The starting design is an antibody Fv modelled against a bacterial cold shock protein of the CspA family. None of the binders described here has been made or tested, so their structures and binding effects are all predictions.

Starting design: VH: EVQLVESGGGLVQPGGSLRLSCAASGFTLSNFDMNWVRQAPGKGLEWVGEILSKHLKYTTHYAESVKGRFTISRDDSKNSLYLQMNSLKTEDTAVYYCARLYVPQWYNLSDKELATPWGQGTTVTVSS VL: DIVMTQTPLSLSVTPGQPASISCKSSQSLDQEYIDAWLNWVLQKPGQSPQRLIYEASNRDSGVPDRFSGSGSGTDFTLKISRVEAEDVGVYYCMQDKDGYTFGQGTKLEIK

Target: MQTGVVKFFNESKGYGFIVEDDSNRDIFVHITGLNGATIREKDRVQFEVVEGKKGLNAVKVKKLDADY

Modelled complex:
Amino acid sequence: MQTGVVKFFNESKGYGFIVEDDSNRDIFVHITGLNGATIREKDRVQFEVVEGKKGLNAVKVKKLDADY
Amino acid sequence: EVQLVESGGGLVQPGGSLRLSCAASGFTLSNFDMNWVRQAPGKGLEWVGEILSKHLKYTTHYAESVKGRFTISRDDSKNSLYLQMNSLKTEDTAVYYCARLYVPQWYNLSDKELATPWGQGTTVTVSS
Amino acid sequence: DIVMTQTPLSLSVTPGQPASISCKSSQSLDQEYIDAWLNWVLQKPGQSPQRLIYEASNRDSGVPDRFSGSGSGTDFTLKISRVEAEDVGVYYCMQDKDGYTFGQGTKLEIK
């Protein structure tokens, strides 16, 4: 289970990127990996990483409270 | 085996209305953004509008030339997409295609799901 | 709206010879994590359109390697290294950065 900060989420295209904590890797996220959550730039999130076709994908994304 | 089939085209007078249908098979329509694109006789392709996936709450956007006159909708139980055309003008005469124009290529999907299929089109003629 | 301008609008090519089609956009199509919001679409005579190239330079499955896309920013090119009879049709560039806009099309014919 990883944590990070949403770099951006493009709602018209249904994708974005998360900057993973500690590694600073950019991790792709598709809206289907959000499990109904709504995310936007600067949100803190918890997620799992899986291999995608062009790189790492975030799935099971959960928004974390602001006081985390 | 992924297919899109348009229907409902025909001859209509200026000011009239027409409803086009697009039946999808081989994939679950609600998972994808879908588009209508038209082509006037002897002319190039023109985007008409889109309806986004279920995950994007089926949000719609339209080309300025049809905004306020055309409405895109879908019926997930029939795996079908619709284009309601009102206040038709002679300039709306075209072959109308439904198509999947965009899928993020980073996403872990099959080659069929990453494809961008088009239907064979249905002809709309707006003439007195 | 993002305007797409193609040149030439018509191209007549001897079989086996190369062809090149230019597409210019009114705004940059660059994207931080992909090459560009630029696609090439072919409509063969009597057929529906079909995408050939996405993200400026990536061939769709089943597209022959004689087709190649290149470019960035506002300037893009589709090249066919050796034109074959089956390549005839109208080629459109299409942006998908903000809505969708097609170029005017380039008709490719065999001389």

The prefixes H: and L: mark the binder's heavy and light chains, and residues without a prefix belong to the target. Numbering is sequential along each chain.

CDR-H3 spans much of the site. H:Trp106 rests against Phe17, Phe28, Lys54 and Gly55, H:Pro104 against Phe28 and His30, and H:Tyr107 against His30 and Thr32. H:Tyr102 meets Lys13, and H:Asp111 forms a salt bridge with Lys53. CDR-H2 covers Gly14, Ile31 and Thr32. On the light chain, CDR-L1 lies over Phe8, Tyr15 and Phe17, while L:Glu32 and L:Glu55 pair with Lys7 and Lys54, respectively.

## Trial 1: H:Y102K

What happens when lysine replaces this CDR-H3 tyrosine? The modelled interface deteriorates, and the start remains the working design. The tyrosine ring lies against Lys13, whereas the new lysine cannot be placed reliably. Losing the ring and bringing a positive charge near Lys13 may both contribute.

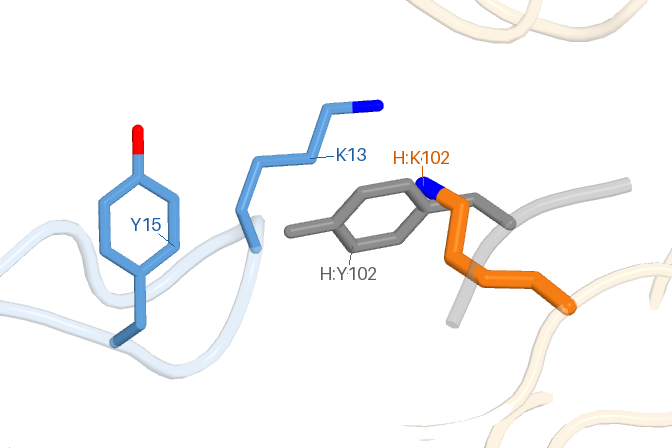
H:Y102K is shown with the old side chain in gray, the new one in orange, and target residues Lys13 and Tyr15 in blue. These views use one predicted model apiece and draw its polar contacts as dashes; the text goes by what most predictions agree on, which may be fewer bonds.

## Trial 2: H:Q105L

How does leucine compare with glutamine further along CDR-H3? The score is essentially unchanged, so glutamine stays. Both side chains only graze Lys53 and Lys54, probably leaving their polarity little to act on.

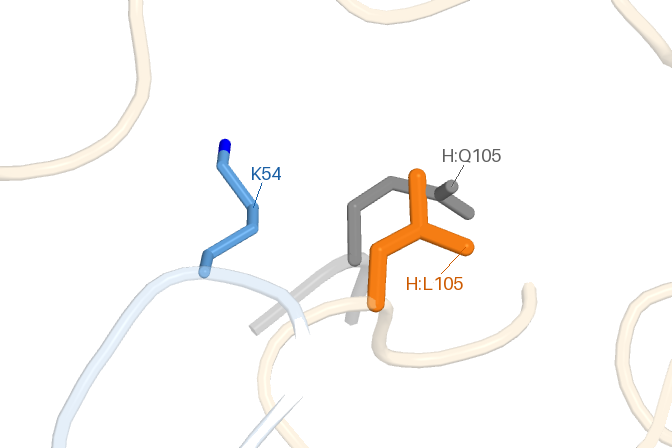
H:Q105L is shown with Lys54.

## Trial 3: H:L52Y

What does tyrosine do in place of this CDR-H2 leucine? It is predicted to diminish binding and is dropped. Leucine just brushes Ser12, and the tyrosine's position is uncertain, so the contacts offer no explanation.

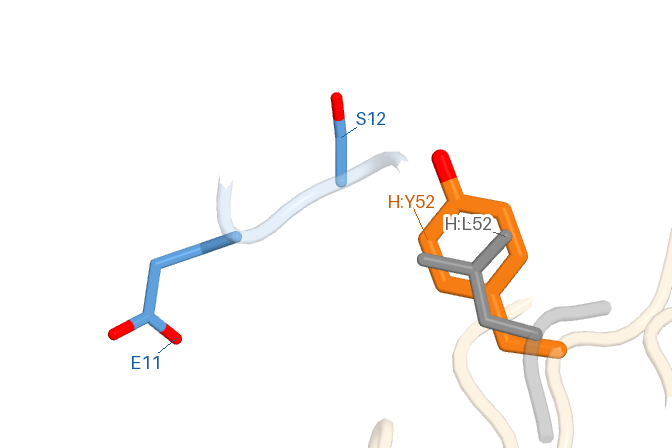
H:L52Y is shown with Glu11 and Ser12.

## Trial 4: H:W106Y

What follows from shrinking this CDR-H3 tryptophan to tyrosine? Predicted binding holds about level, and tryptophan is retained. Tyrosine keeps Phe28 and Lys54, gives up Phe17 and Gly55, and adds a backbone hydrogen bond with Asn57. That bond may offset the smaller contact surface.

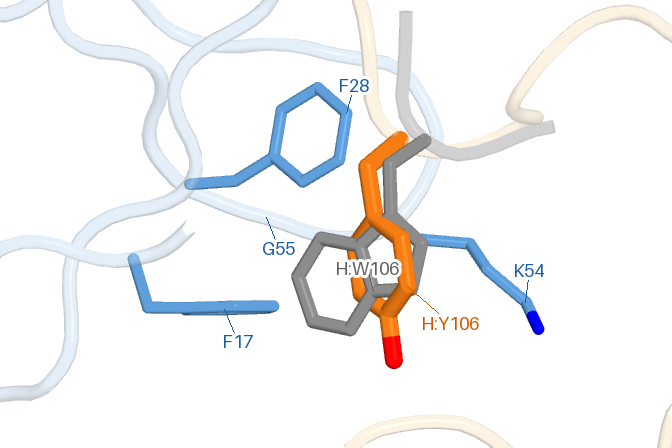
H:W106Y is shown with Phe17, Phe28, Lys54 and Gly55.

## Trial 5: H:L52F

How does phenylalanine fare in place of H:Leu52? The two are comparable by the score, and leucine stays. The ring makes fuller contact with Ser12, but a small polar residue presumably offers little hydrophobic surface to bury.

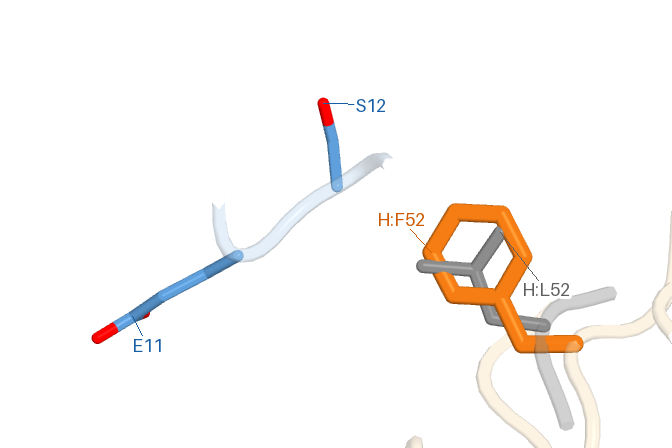
H:L52F is shown with Glu11 and Ser12.

## Trial 6: H:Y102W

What if H:Tyr102 becomes tryptophan? The modelled interface improves greatly, and the mutation enters the working design. Tryptophan keeps the contact with Lys13 and also reaches Tyr15. Its broader ring system plausibly covers both the lysine's hydrocarbon stem and the nearby aromatic surface. Elsewhere, H:Asn108 gains contact with Asn57, and H:Pro104 loses His30.

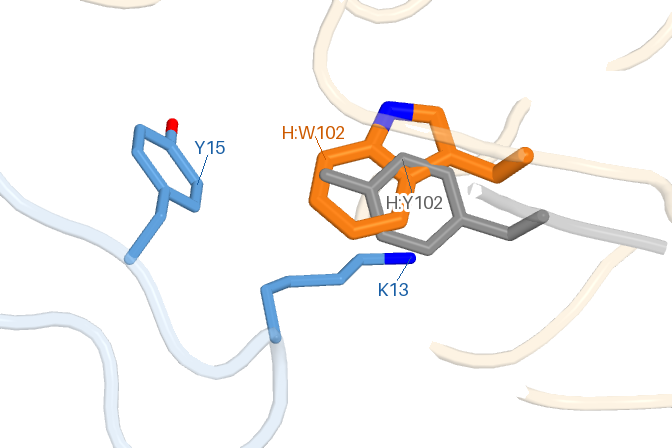
H:Y102W is shown with Lys13 and Tyr15.

## Trial 7: L:I34Y

What is the effect of exchanging this CDR-L1 isoleucine for tyrosine? It is predicted to diminish binding sharply, so isoleucine remains. Isoleucine has no lasting contact with the target, while tyrosine reaches Tyr15 and Phe17. However, H:Trp106 loses Phe17, and H:Asn108 no longer sits against Asn57. The new ring may be making its contacts at the expense of CDR-H3.

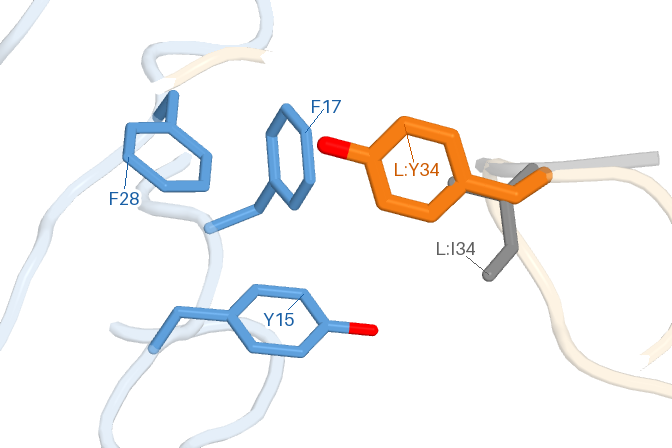
L:I34Y is shown with Tyr15, Phe17 and Phe28.

## Trial 8: H:H55L

How does leucine serve in place of this CDR-H2 histidine? The variant is inferior by the score and is set aside. Both residues lie against Ile31 and Thr32. Further away, H:Leu114 gains Lys53, and H:Asn108 loses its packing with Asn57. Histidine's flat, polar ring may fit better, but the local contacts do not explain the difference.

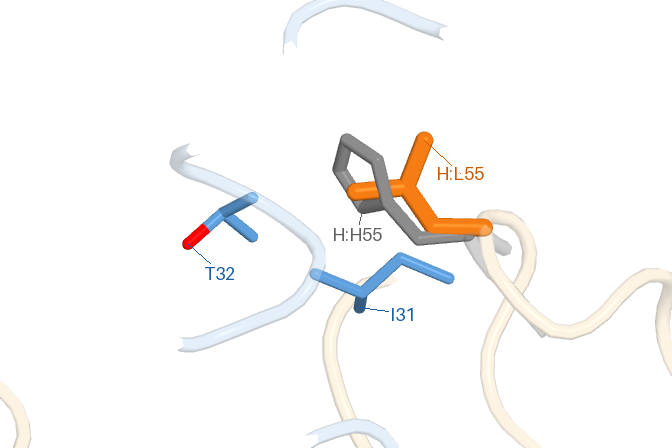
H:H55L is shown with Ile31 and Thr32.

## Trial 9: H:L56Y

What happens when the neighbouring leucine becomes tyrosine? The modelled interface deteriorates severely, and leucine is kept. Tyrosine preserves the contacts with Gly14 and Ile31, adds Glu11, and hydrogen bonds to the backbone of Glu11 and Gly14. H:Pro104, H:Tyr107 and H:Leu114 also gain contacts, but H:Asn108 stops resting against Gly52 and Asn57. Accommodating the ring may shift the binder unfavorably, though so large a decline is hard to read from these contacts.

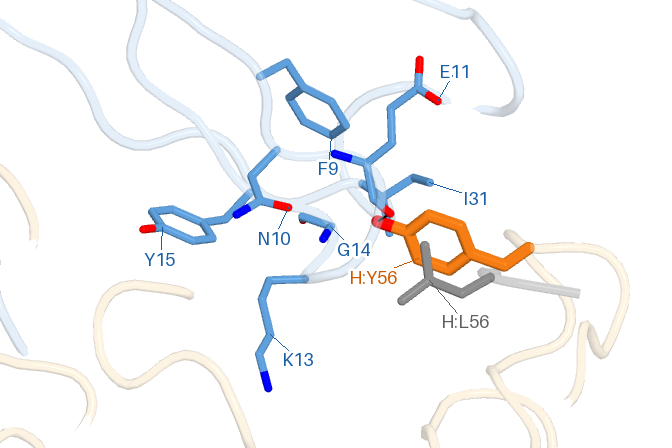
H:L56Y is shown with target residues including Glu11, Gly14 and Ile31.

## Trial 10: L:E32Y

What comes of trading this CDR-L1 glutamate for tyrosine? The trade is predicted to diminish binding and is not carried forward. The salt bridge with Lys7 gives way to contact with Phe8. L:Tyr33 also loses Lys7, and H:Asn108 loses packing with Gly52 and Asn57, while H:Pro104 regains His30. With so much shifting, the cost cannot be assigned to the salt bridge alone.

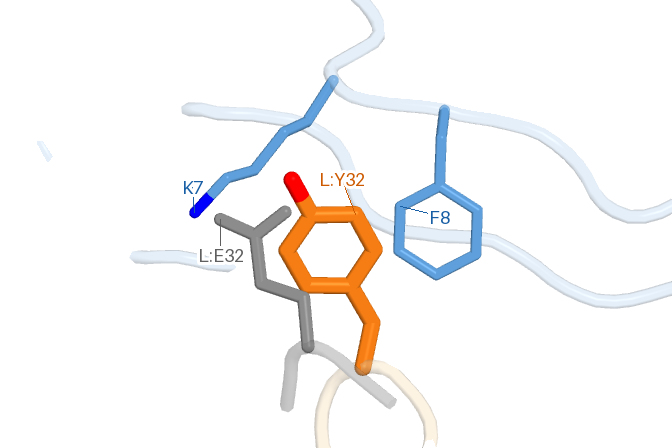
L:E32Y is shown with Lys7 and Phe8.

## Trial 11: L:Y33W

How does tryptophan compare with the tyrosine next door? It is inferior by the score, so tyrosine stays. Either ring touches Lys7, Phe8, Phe17 and Asp26, but only tyrosine hydrogen bonds to Asp26. H:Asn108 also loses its backbone hydrogen bond and packing with Asn57. The added bulk seems to disturb existing interactions without reaching new partners.

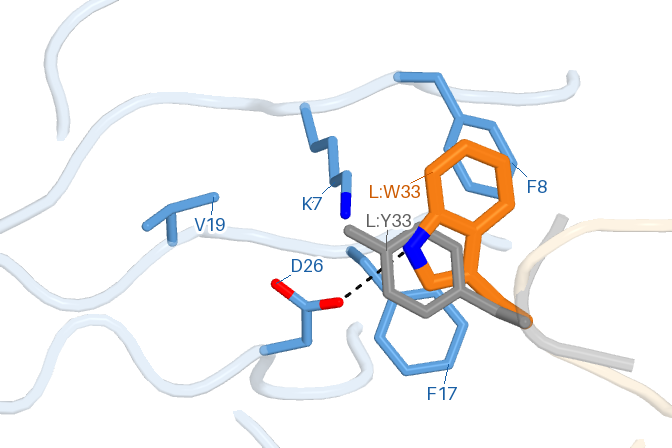
L:Y33W is shown with Lys7, Phe8, Phe17, Val19 and Asp26.

## Trial 12: L:I34L

What if L:Ile34 changes to its isomer, leucine? This is predicted to boost binding, and it joins the working design. Leucine settles against Tyr15 and Phe17, where isoleucine has no stable contact. Branching further from the backbone probably lets it reach these rings without displacing H:Trp106 from Phe17, as tyrosine appears to do. The salt bridges of L:Glu32 and L:Glu55 disappear, while L:Glu32 meets Phe8 and the framework residue L:Tyr54 hydrogen bonds to Lys54.

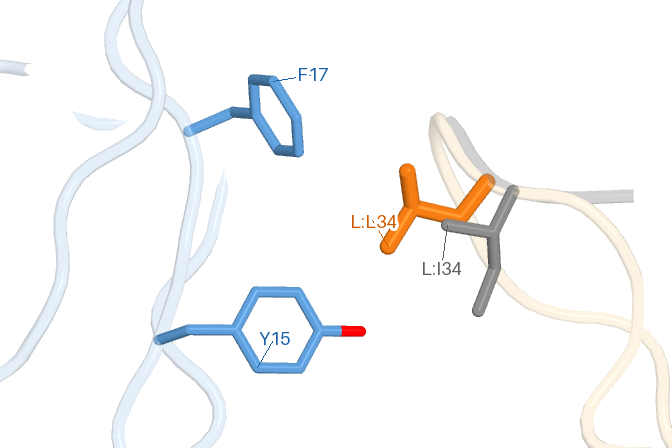
L:I34L is shown with Tyr15 and Phe17.

## Trial 13: H:L52Y

How does tyrosine fare in place of H:Leu52 now that H:Y102W/L:I34L is present? The modelled interface deteriorates greatly, leaving the working design as it is. Both residues merely skim Ser12. H:Leu56 gains Ile31, and H:Tyr107 loses its hydrogen bond to His30. This suggests an indirect disturbance but hardly accounts for its size.

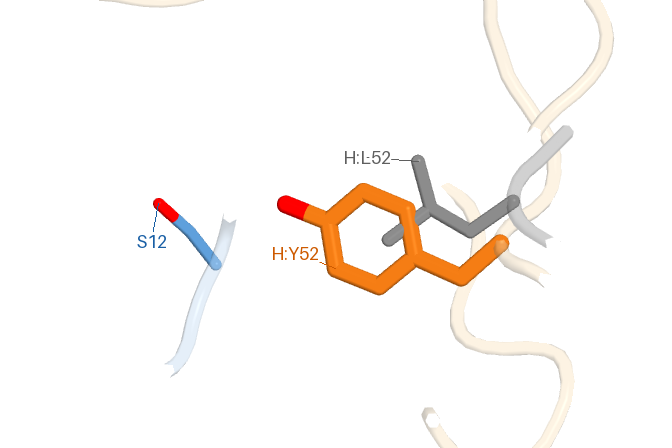
H:L52Y is shown with Ser12.

## Trial 14: H:Y107W

What does tryptophan do in place of H:Tyr107 in CDR-H3? The variant is superior by the score and becomes the working design. Tyrosine lies against Phe28 and His30 and hydrogen bonds to His30 and Thr32. Tryptophan gives up those bonds but spreads across Phe28, His30 and Thr32. Wider coverage apparently outweighs the polar interactions here.

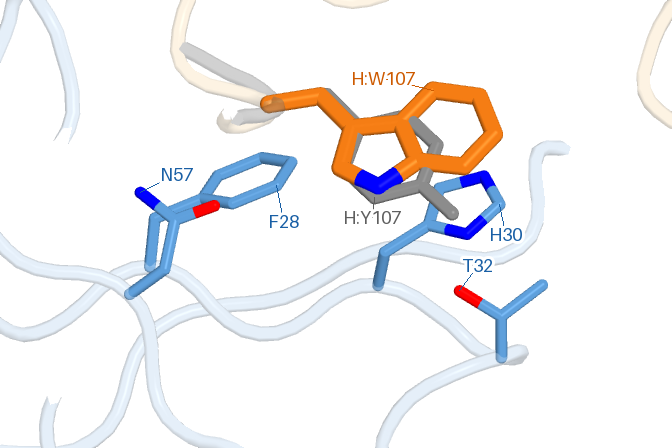
H:Y107W is shown with Phe28, His30, Thr32 and Asn57.

## Trial 15: H:N108S

What results from shortening the adjacent asparagine to serine? Predicted binding is about the same, and asparagine stays. Serine loses Val50 and Gly52 but keeps the packing and backbone hydrogen bond with Asn57. A new hydrogen bond to Asn57 may make up the difference.

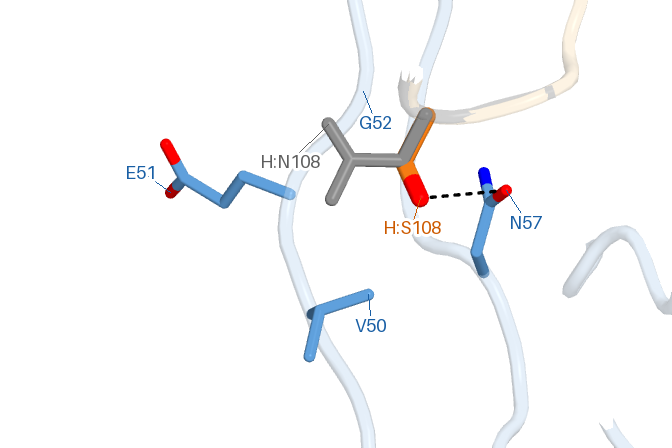
H:N108S is shown with Val50, Glu51, Gly52 and Asn57.

## What the target wants

The best design in the series carries H:Y102W/H:Y107W/L:I34L. It is far superior to the start by the score, and its interface is modelled with confidence.

Final design: VH: EVQLVESGGGLVQPGGSLRLSCAASGFTLSNFDMNWVRQAPGKGLEWVGEILSKHLKYTTHYAESVKGRFTISRDDSKNSLYLQMNSLKTEDTAVYYCARLWVPQWWNLSDKELATPWGQGTTVTVSS VL: DIVMTQTPLSLSVTPGQPASISCKSSQSLDQEYLDAWLNWVLQKPGQSPQRLIYEASNRDSGVPDRFSGSGSGTDFTLKISRVEAEDVGVYYCMQDKDGYTFGQGTKLEIK

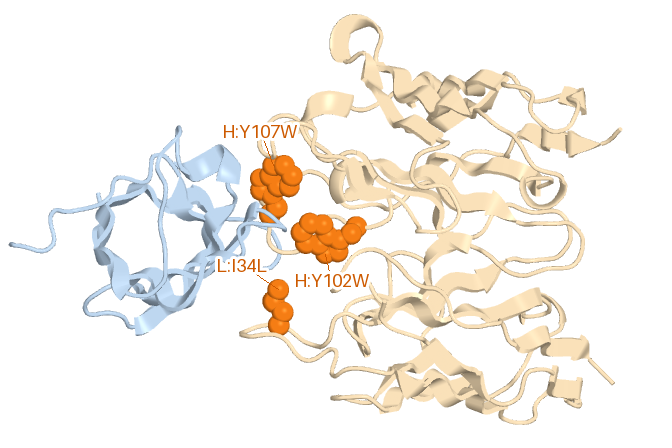
The final complex shows the target in pale blue and the binder in pale orange, with side chains that differ from the start as orange spheres.

The predictions favor aromatic and hydrophobic cover over Tyr15, Phe17, Phe28 and His30. That means tryptophan at H:102 and H:107, and leucine at L:34. H:106 accepts tryptophan or tyrosine, and H:108 accepts asparagine or serine, both engaging Asn57. Packing between H:108 and Asn57 is lost in many inferior variants, so it looks worth preserving.

Around this core, the predictions favor keeping H:His55, H:Leu56, L:Glu32 and L:Tyr33, with leucine or phenylalanine at H:52. They disfavor lysine at H:102, leucine at H:55, tryptophan at L:33, and tyrosine at H:52, H:56, L:32 or L:34. Extra hydrogen bonds or bulk are no guarantee of better predicted binding, and a new side chain seems to help most when it extends coverage while leaving CDR-H3 seated.